# Side chains at the interface: a minibinder for a DUF1428 protein

A tryptophan stands out on one helix of the target, a bacterial DUF1428 domain-containing protein, offering its broad ring to a 75-residue minibinder. Every structure here, and every gain, loss or tie, comes from computation rather than measurement.

Target sequence: MLTAKLDDWHVAQIAKTVWMEQDALEYIEAVGDDVPEGKLTSFPMSVKLEEGEVVVFSWIRYTSREERDRILALVMADPRSQDHMSPESMPFDGKRMIFGGFIILVS

Starting binder: NLLAGSGEVIYAFLDPYTPRMVADMLRFNELARKRERRGGRLSPADAREMRELAARLRPEFASSPSPVLYYAALS

In silico complex, binder last:
Amino acid sequence: MLTAKLDDWHVAQIAKTVWMEQDALEYIEAVGDDVPEGKLTSFPMSVKLEEGEVVVFSWIRYTSREERDRILALVMADPRSQDHMSPESMPFDGKRMIFGGFIILVS
Amino acid sequence: NLLAGSGEVIYAFLDPYTPRMVADMLRFNELARKRERRGGRLSPADAREMRELAARLRPEFASSPSPVLYYAALS
Repeated sequence: MLTAKLDDWHVAQIAKTVWMEQDALEYIEAVGDDVPEGKLTSFPMSVKLEEGEVVVFSWIRYTSREERDRILALVMADPRSQDHMSPESMPFDGKRMIFGGFIILVS
Repeated sequence: NLLAGSGEVIYAFLDPYTPRMVADMLRFNELARKRERRGGRLSPADAREMRELAARLRPEFASSPSPVLYYAALS
């Protein structure tokens, strides 16, 4: 029902809607506000941040790894997710995004 | 019980954005929260601004998709 009402929203809100409809627990995109430049390593260094750019830290929370795998498969099959991807999907080498999965130890 | 393998997980992404893209996203979200506080109502000017922001943001996401969509493409 809610999915039919997204024509006026930008792509990031479309992504949030798709994941949350499949019962992801949380979908957040947050822009860096107080991010140190670092000396040995840092968020900016890890993505080779260029002058004039800012880092955005985003995450999706799931109840379990099994739920993440299930939800991701459904999202990948959703036509709304495929509007901006090609069958030849570009490799991510050369892109400056990094990502990973984490188990919550304290909450 | 780590052997159960059922604890909550987070998949996280760090990505560079331009300041203009961030400013547009923040303004869009501000108007969306204003609409929510007002029971779904916005002035015609605010509604027009939201549409203009969405139109401006669409090309940015087409050339640099959401980090979450990049993650999905890696799977």

That tryptophan is target W19, and the binder's third helix rests against it. The binder's first two helices reach the region around target H10, while its strand, residues 9 to 17, forms backbone hydrogen bonds with target strands on both sides. Each mutant below makes one replacement in the incumbent, the best design so far, and is compared with it.

## 1. A72W

Is binding to the target lower or higher after A72W?

Prediction: Neither; it is essentially the same, and the incumbent stays. In the binder's third helix, A72 lies against target W19, whereas tryptophan meets target M76 instead. There seems to be room for a large ring, but trading one hydrophobic contact for another brings no evident benefit.

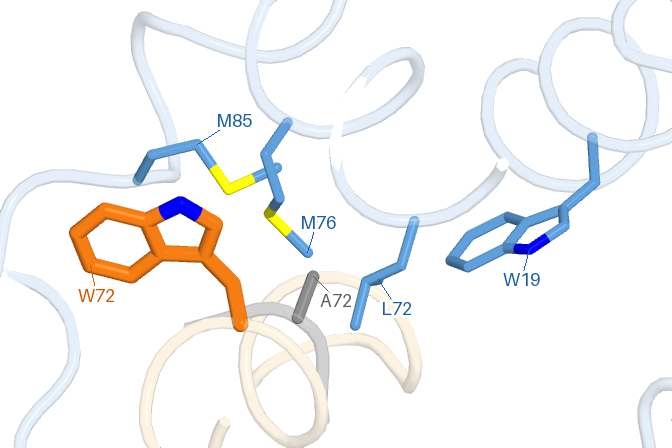
A72W near target W19, L72, M76 and M85, with the old side chain gray, the new one orange and target residues blue. Each close-up shows one of several predicted models, with close polar atoms joined by dashes; some don't hold up in repeat predictions, and the text doesn't count them.

## 2. V68P

How does predicted affinity change with V68P?

Prediction: It rises, and this mutant becomes the incumbent. Proline keeps the valine's contacts with target W19, Y27 and I60, and elsewhere binder F61 gains a contact with target H10. Position 68 is near the start of the third helix, where proline's rigid ring may steady the backbone while still filling the hydrophobic site.

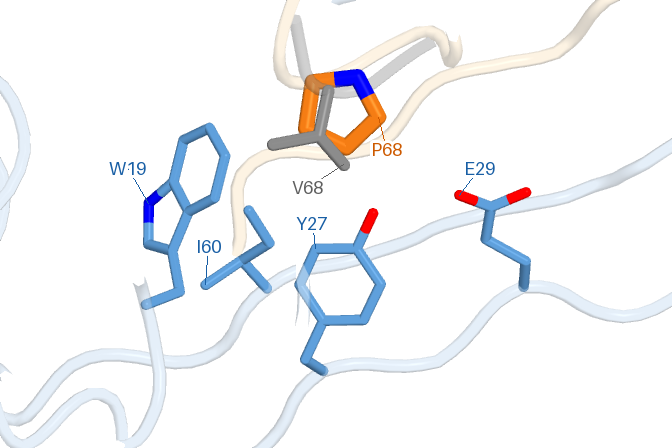
V68P with target W19, Y27, E29 and I60.

## 3. D15Y

Is D15Y worth making?

Prediction: Probably not; binding is expected to fall, so D15 stays. This strand aspartate forms a salt bridge with target K95 and touches M97. Tyrosine keeps the backbone hydrogen bond to target V56 and adds packing against V56, S58 and F92, but it has no charge. The extra packing apparently cannot repay the lost ion pair.

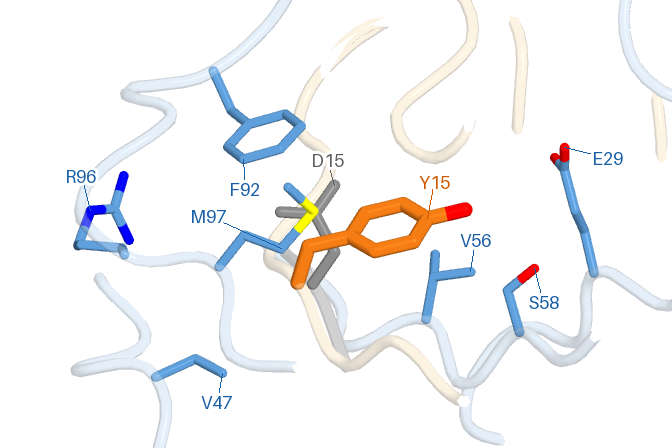
D15Y with target V56, S58, F92 and M97.

## 4. Y17R

Would Y17R make the binder better?

Prediction: Probably, yes, and R17 is carried forward. At the end of the binder's strand, tyrosine hydrogen-bonds to target E29. Arginine turns that into a salt bridge while preserving the backbone bond to target V54 and the contact with V56. A long, positive side chain plausibly suits this acidic partner better than a neutral hydroxyl does.

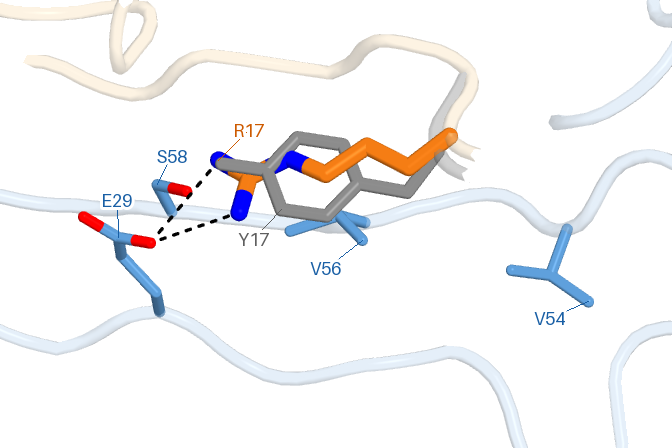
Y17R with target E29, V54, V56 and S58.

## 5. L14W

Does L14W leave binding lower or higher?

Prediction: Much lower, and the incumbent keeps L14. The leucine sits in the strand among target F43, V47, F57 and I98, with a backbone hydrogen bond to I98. The mutant cannot be placed reliably on the target, which suggests that tryptophan is too bulky for this hydrophobic pocket.

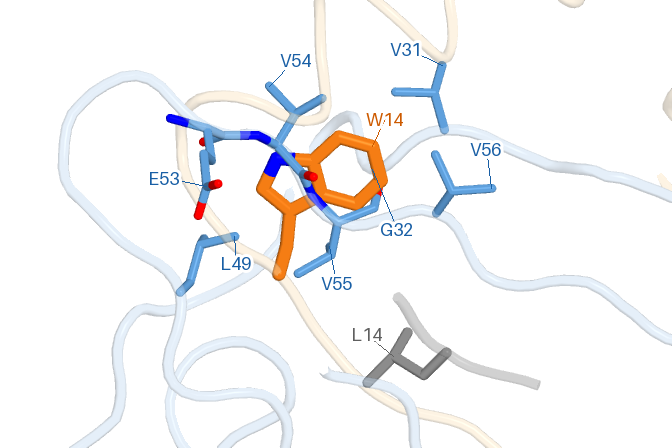
L14W laid onto the earlier design's pose, with target V31, L49, V55 and V56.

## 6. T18Y

What happens to predicted affinity with T18Y?

Prediction: It falls sharply, so T18 remains. In the loop after the binder's strand, threonine only grazes target V54, yet with tyrosine no dependable bound arrangement emerges. So slight a contact does not explain the loss; perhaps the turn into the first helix has no room for a ring.

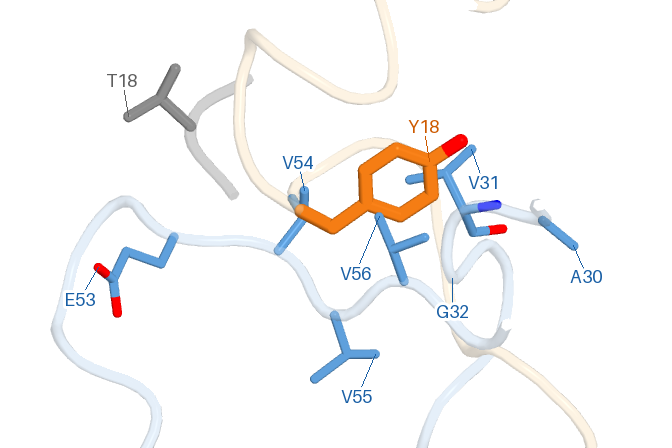
T18Y laid onto the earlier design's pose, with target V31, E53 and V54.

## 7. P19F

Is there a case for P19F?

Prediction: Probably not; a large drop in binding is expected, and P19 is retained. Proline begins the binder's first helix against target G52. In the mutant the binder shifts, and phenylalanine meets target D8 and P91 instead. The compact proline may set the path of the helix in a way that phenylalanine cannot.

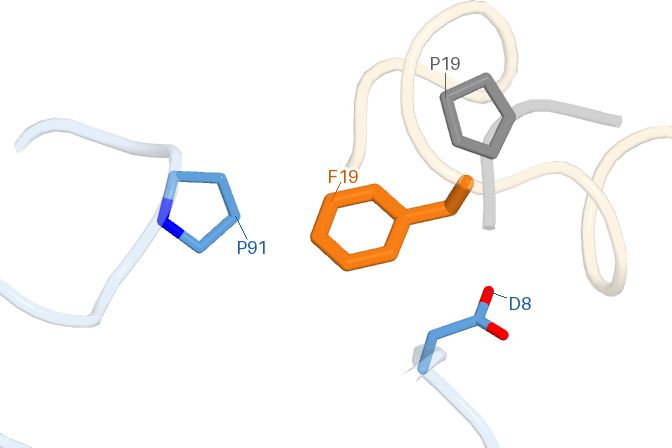
P19F with target D8 and P91, the old binder laid onto the new pose.

## 8. F13M

Would F13M improve the binder?

Prediction: Probably not; it looks far worse, and F13 stays. This strand residue lies against target S58 and F99 and shares a backbone hydrogen bond with S58. Methionine is hydrophobic too, but the mutant yields no trustworthy model of the complex. A flat, rigid ring beside target F99 may supply a fit that a flexible chain lacks.

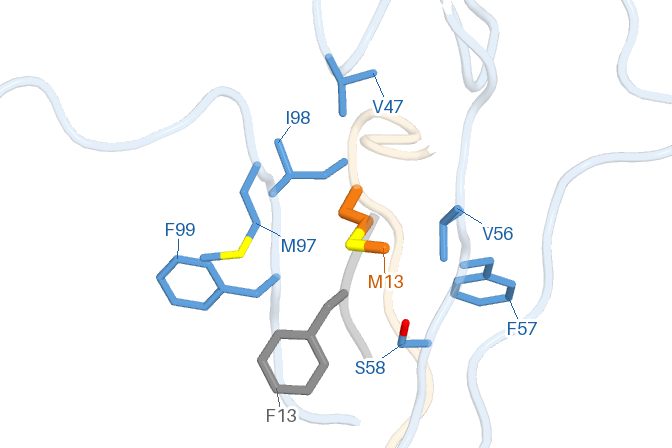
F13M laid onto the earlier design's pose, with target S58, M97 and F99.

## 9. S66P

Is binding lower or higher with S66P?

Prediction: Higher, and the mutant takes over as incumbent. Serine, in the loop before the binder's third helix, only brushes the target, whereas proline settles against target V11 and A12. Elsewhere, binder R35 trades its contact with target W9 for a salt bridge to D8. Proline probably helps by covering a small nonpolar patch and stiffening the loop.

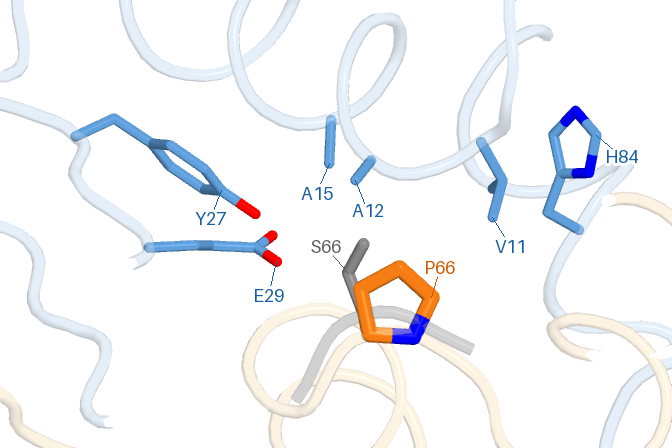
S66P with target V11, A12, A15 and Y27.

## 10. P67S

How does predicted affinity respond to P67S?

Prediction: It drops steeply, so the incumbent stands. P67 opens the binder's third helix, resting on target K95 and M97. Serine keeps only the M97 contact, and binder L69 loses touch with target A15. These changes are modest for so large an effect and may not be its cause.

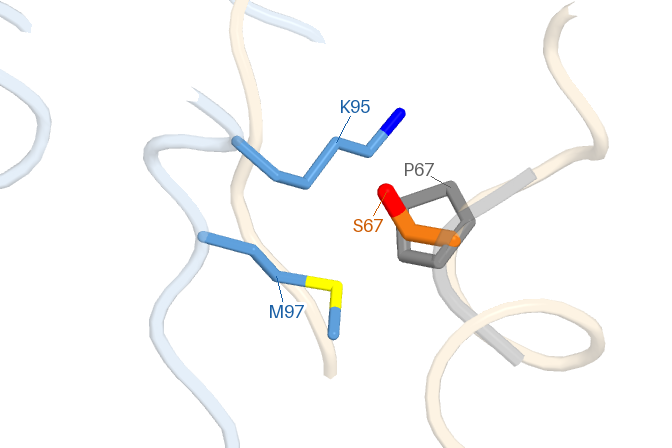
P67S with target K95 and M97.

## 11. A72G

Would A72G be worthwhile?

Prediction: Probably not; binding is expected to fall a long way, and A72 stays. In this incumbent the alanine only skims target W19, L72, M76 and M85, and glycine skims just L72 and M76. Since tryptophan is tolerated here in an earlier design, exact size seems unimportant. More likely, glycine's flexibility loosens the third helix.

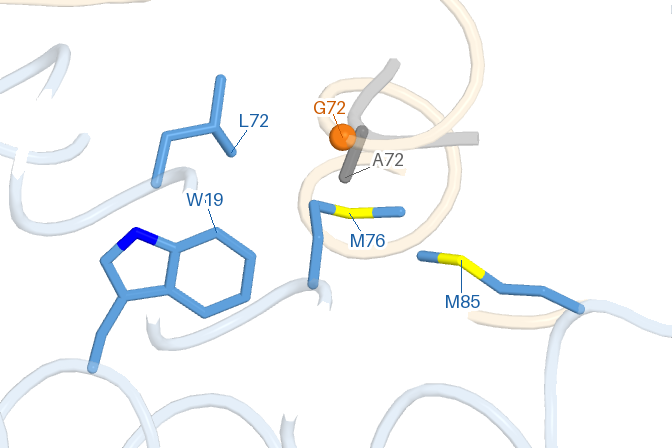
A72G with target W19, L72, M76 and M85.

## 12. P67G

Would P67G make a better binder?

Prediction: Probably not; it looks unchanged, and the incumbent keeps P67. Glycine gives up most of the proline's packing on target K95 and M97, while binder M25 and F28 find new contacts with target A12. Proline is therefore not indispensable here, and losing its packing cannot alone account for the serine result. The contacts leave the difference unexplained.

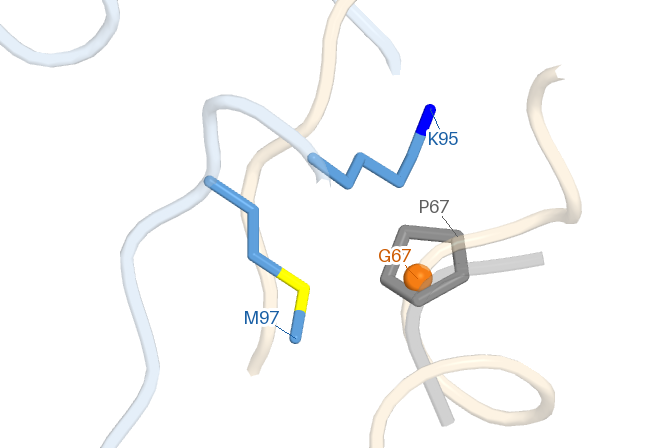
P67G with target K95 and M97.

## 13. E36T

Is binding lower or higher after E36T?

Prediction: Neither; it is about the same, and E36 remains. This position in the binder's first helix makes no lasting contact with the target as glutamate or as threonine. Removing the charge presumably matters little because it has no partner across the interface.

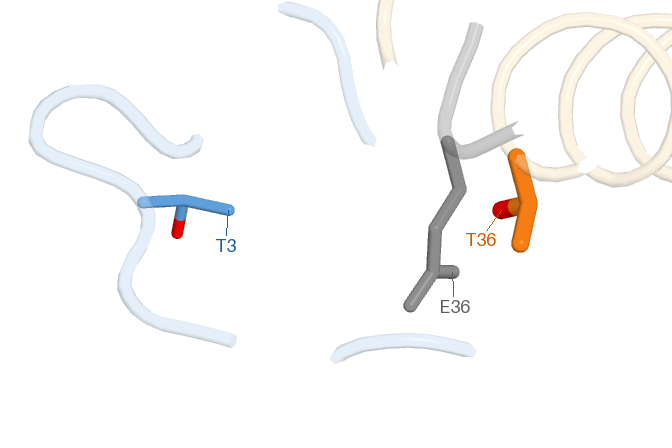
E36T with target T3.

## 14. Y11V

What does Y11V do to predicted affinity?

Prediction: It falls greatly, so Y11 is kept. From the binder's strand, tyrosine lies against target R68, G100 and G101, its backbone bonded to I60. With valine the binder shifts, and position 11 ends up among target F43, V47 and I98, where binder L14 normally sits. Although valine generally suits strands, the ring may be what holds this one in register.

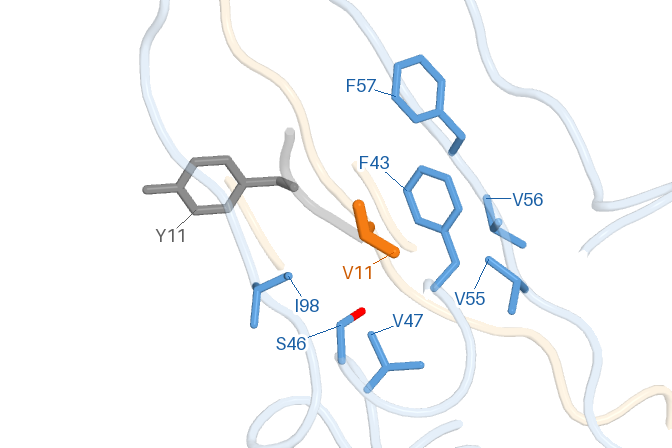
Y11V with target F43, V47 and I98, the old binder laid onto the new pose.

## 15. E8W

Is E8W worth adopting?

Prediction: Probably not; binding is expected to be far weaker, and E8 stays. Just before the binder's strand, glutamate forms a salt bridge with target R61, touches L25, T63 and I104, and makes backbone hydrogen bonds with the last two. The tryptophan mutant has no convincing placement on the target. Lost charge, added bulk or both could be responsible.

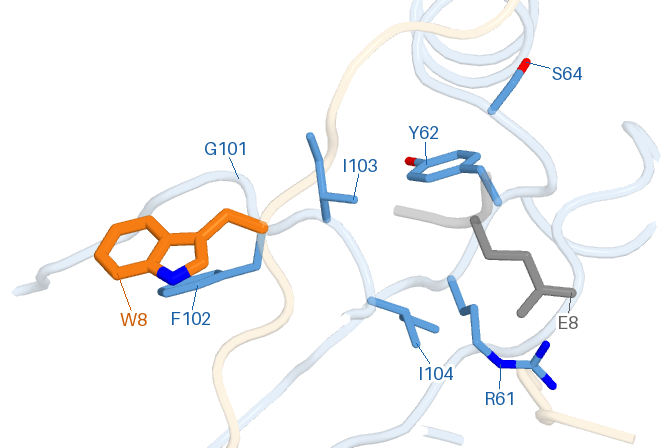
E8W laid onto the earlier design's pose, with target R61, Y62 and I104.

## 16. F61W

Would the binder be better with F61W?

Prediction: Probably not; it looks much worse, and F61 remains. In the binder's second helix, phenylalanine covers target H10, V11 and A12. Tryptophan holds V11 and A12 but loses H10, as do binder M25 and N29. The larger ring may disturb how the first two helices gather around that histidine, despite new contacts nearby.

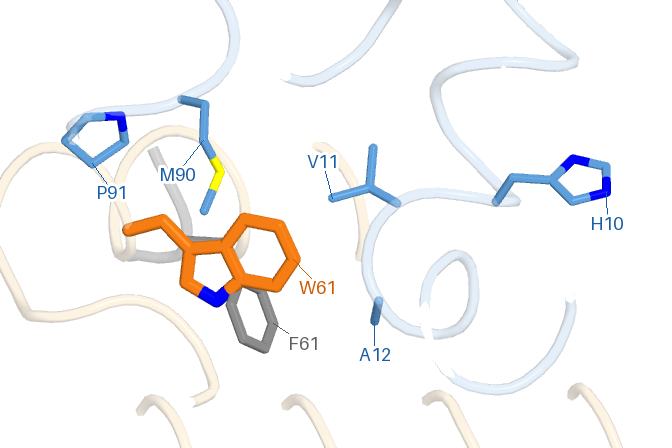
F61W with target H10, V11 and A12.

## 17. L57Q

Does binding end up lower or higher with L57Q?

Prediction: Far lower, so L57 stays. Both side chains reach target H10 from the binder's second helix, but the mutant loses the hydrogen bond from binder N29 to that histidine and the contact between binder F61 and target A12. A polar amide may unsettle hydrophobic packing that keeps these residues in place.

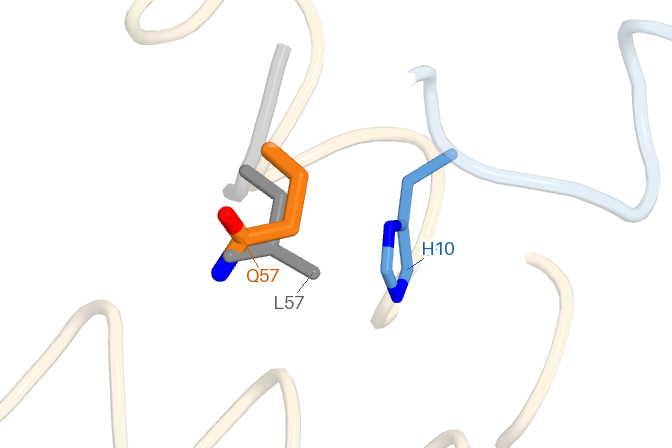
L57Q with target H10.

## 18. E8A

How does E8A change predicted affinity?

Prediction: It falls heavily, and the incumbent stands. Alanine keeps the backbone hydrogen bond to target I104 but loses the salt bridge to R61 and the surrounding packing, and the binder shifts. With small and large replacements both faring badly, bulk alone is an unlikely explanation. Glutamate's charge and reach probably anchor this end of the strand.

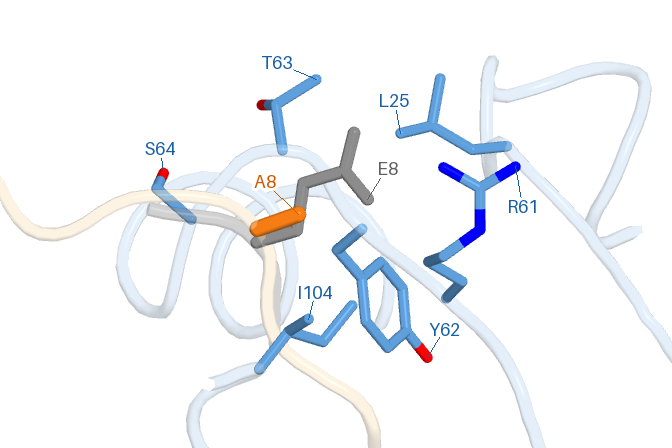
E8A with target L25, R61, T63 and I104.

## The final design and what the target wants

The best design overall is mutant 9, which carries V68P, Y17R and S66P. It is predicted to bind far better than the starting design, and its interface is modelled with confidence.

Final binder: NLLAGSGEVIYAFLDPRTPRMVADMLRFNELARKRERRGGRLSPADAREMRELAARLRPEFASSPPPPLYYAALS

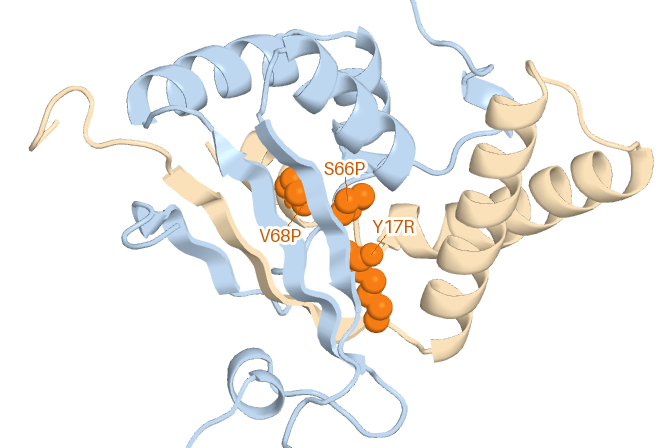
The final complex, with the target pale blue, the binder pale orange and side chains that differ from the start as orange spheres.

The predictions favor a binder strand bonded to target strands on both sides, with aromatic rings at positions 11 and 13 and a leucine-sized hydrophobic side chain at 14. They also favor matched charges along it: binder E8 with target R61, binder D15 with target K95, and binder R17 with target E29.

Beyond the strand, they favor binder prolines at 66, against target V11 and A12, and at 68, against target W19, Y27 and I60. Binder L57 and F61 suit the region around target H10, and compact T18 and P19 suit the entry to the first helix.

In the binder, the predictions argue against large aromatic replacements at 14, 18, 19 and 61, and against giving up the acids at 8 and 15 or the rings at 11 and 13. They likewise disfavor glutamine at 57, serine at 67 and glycine at 72.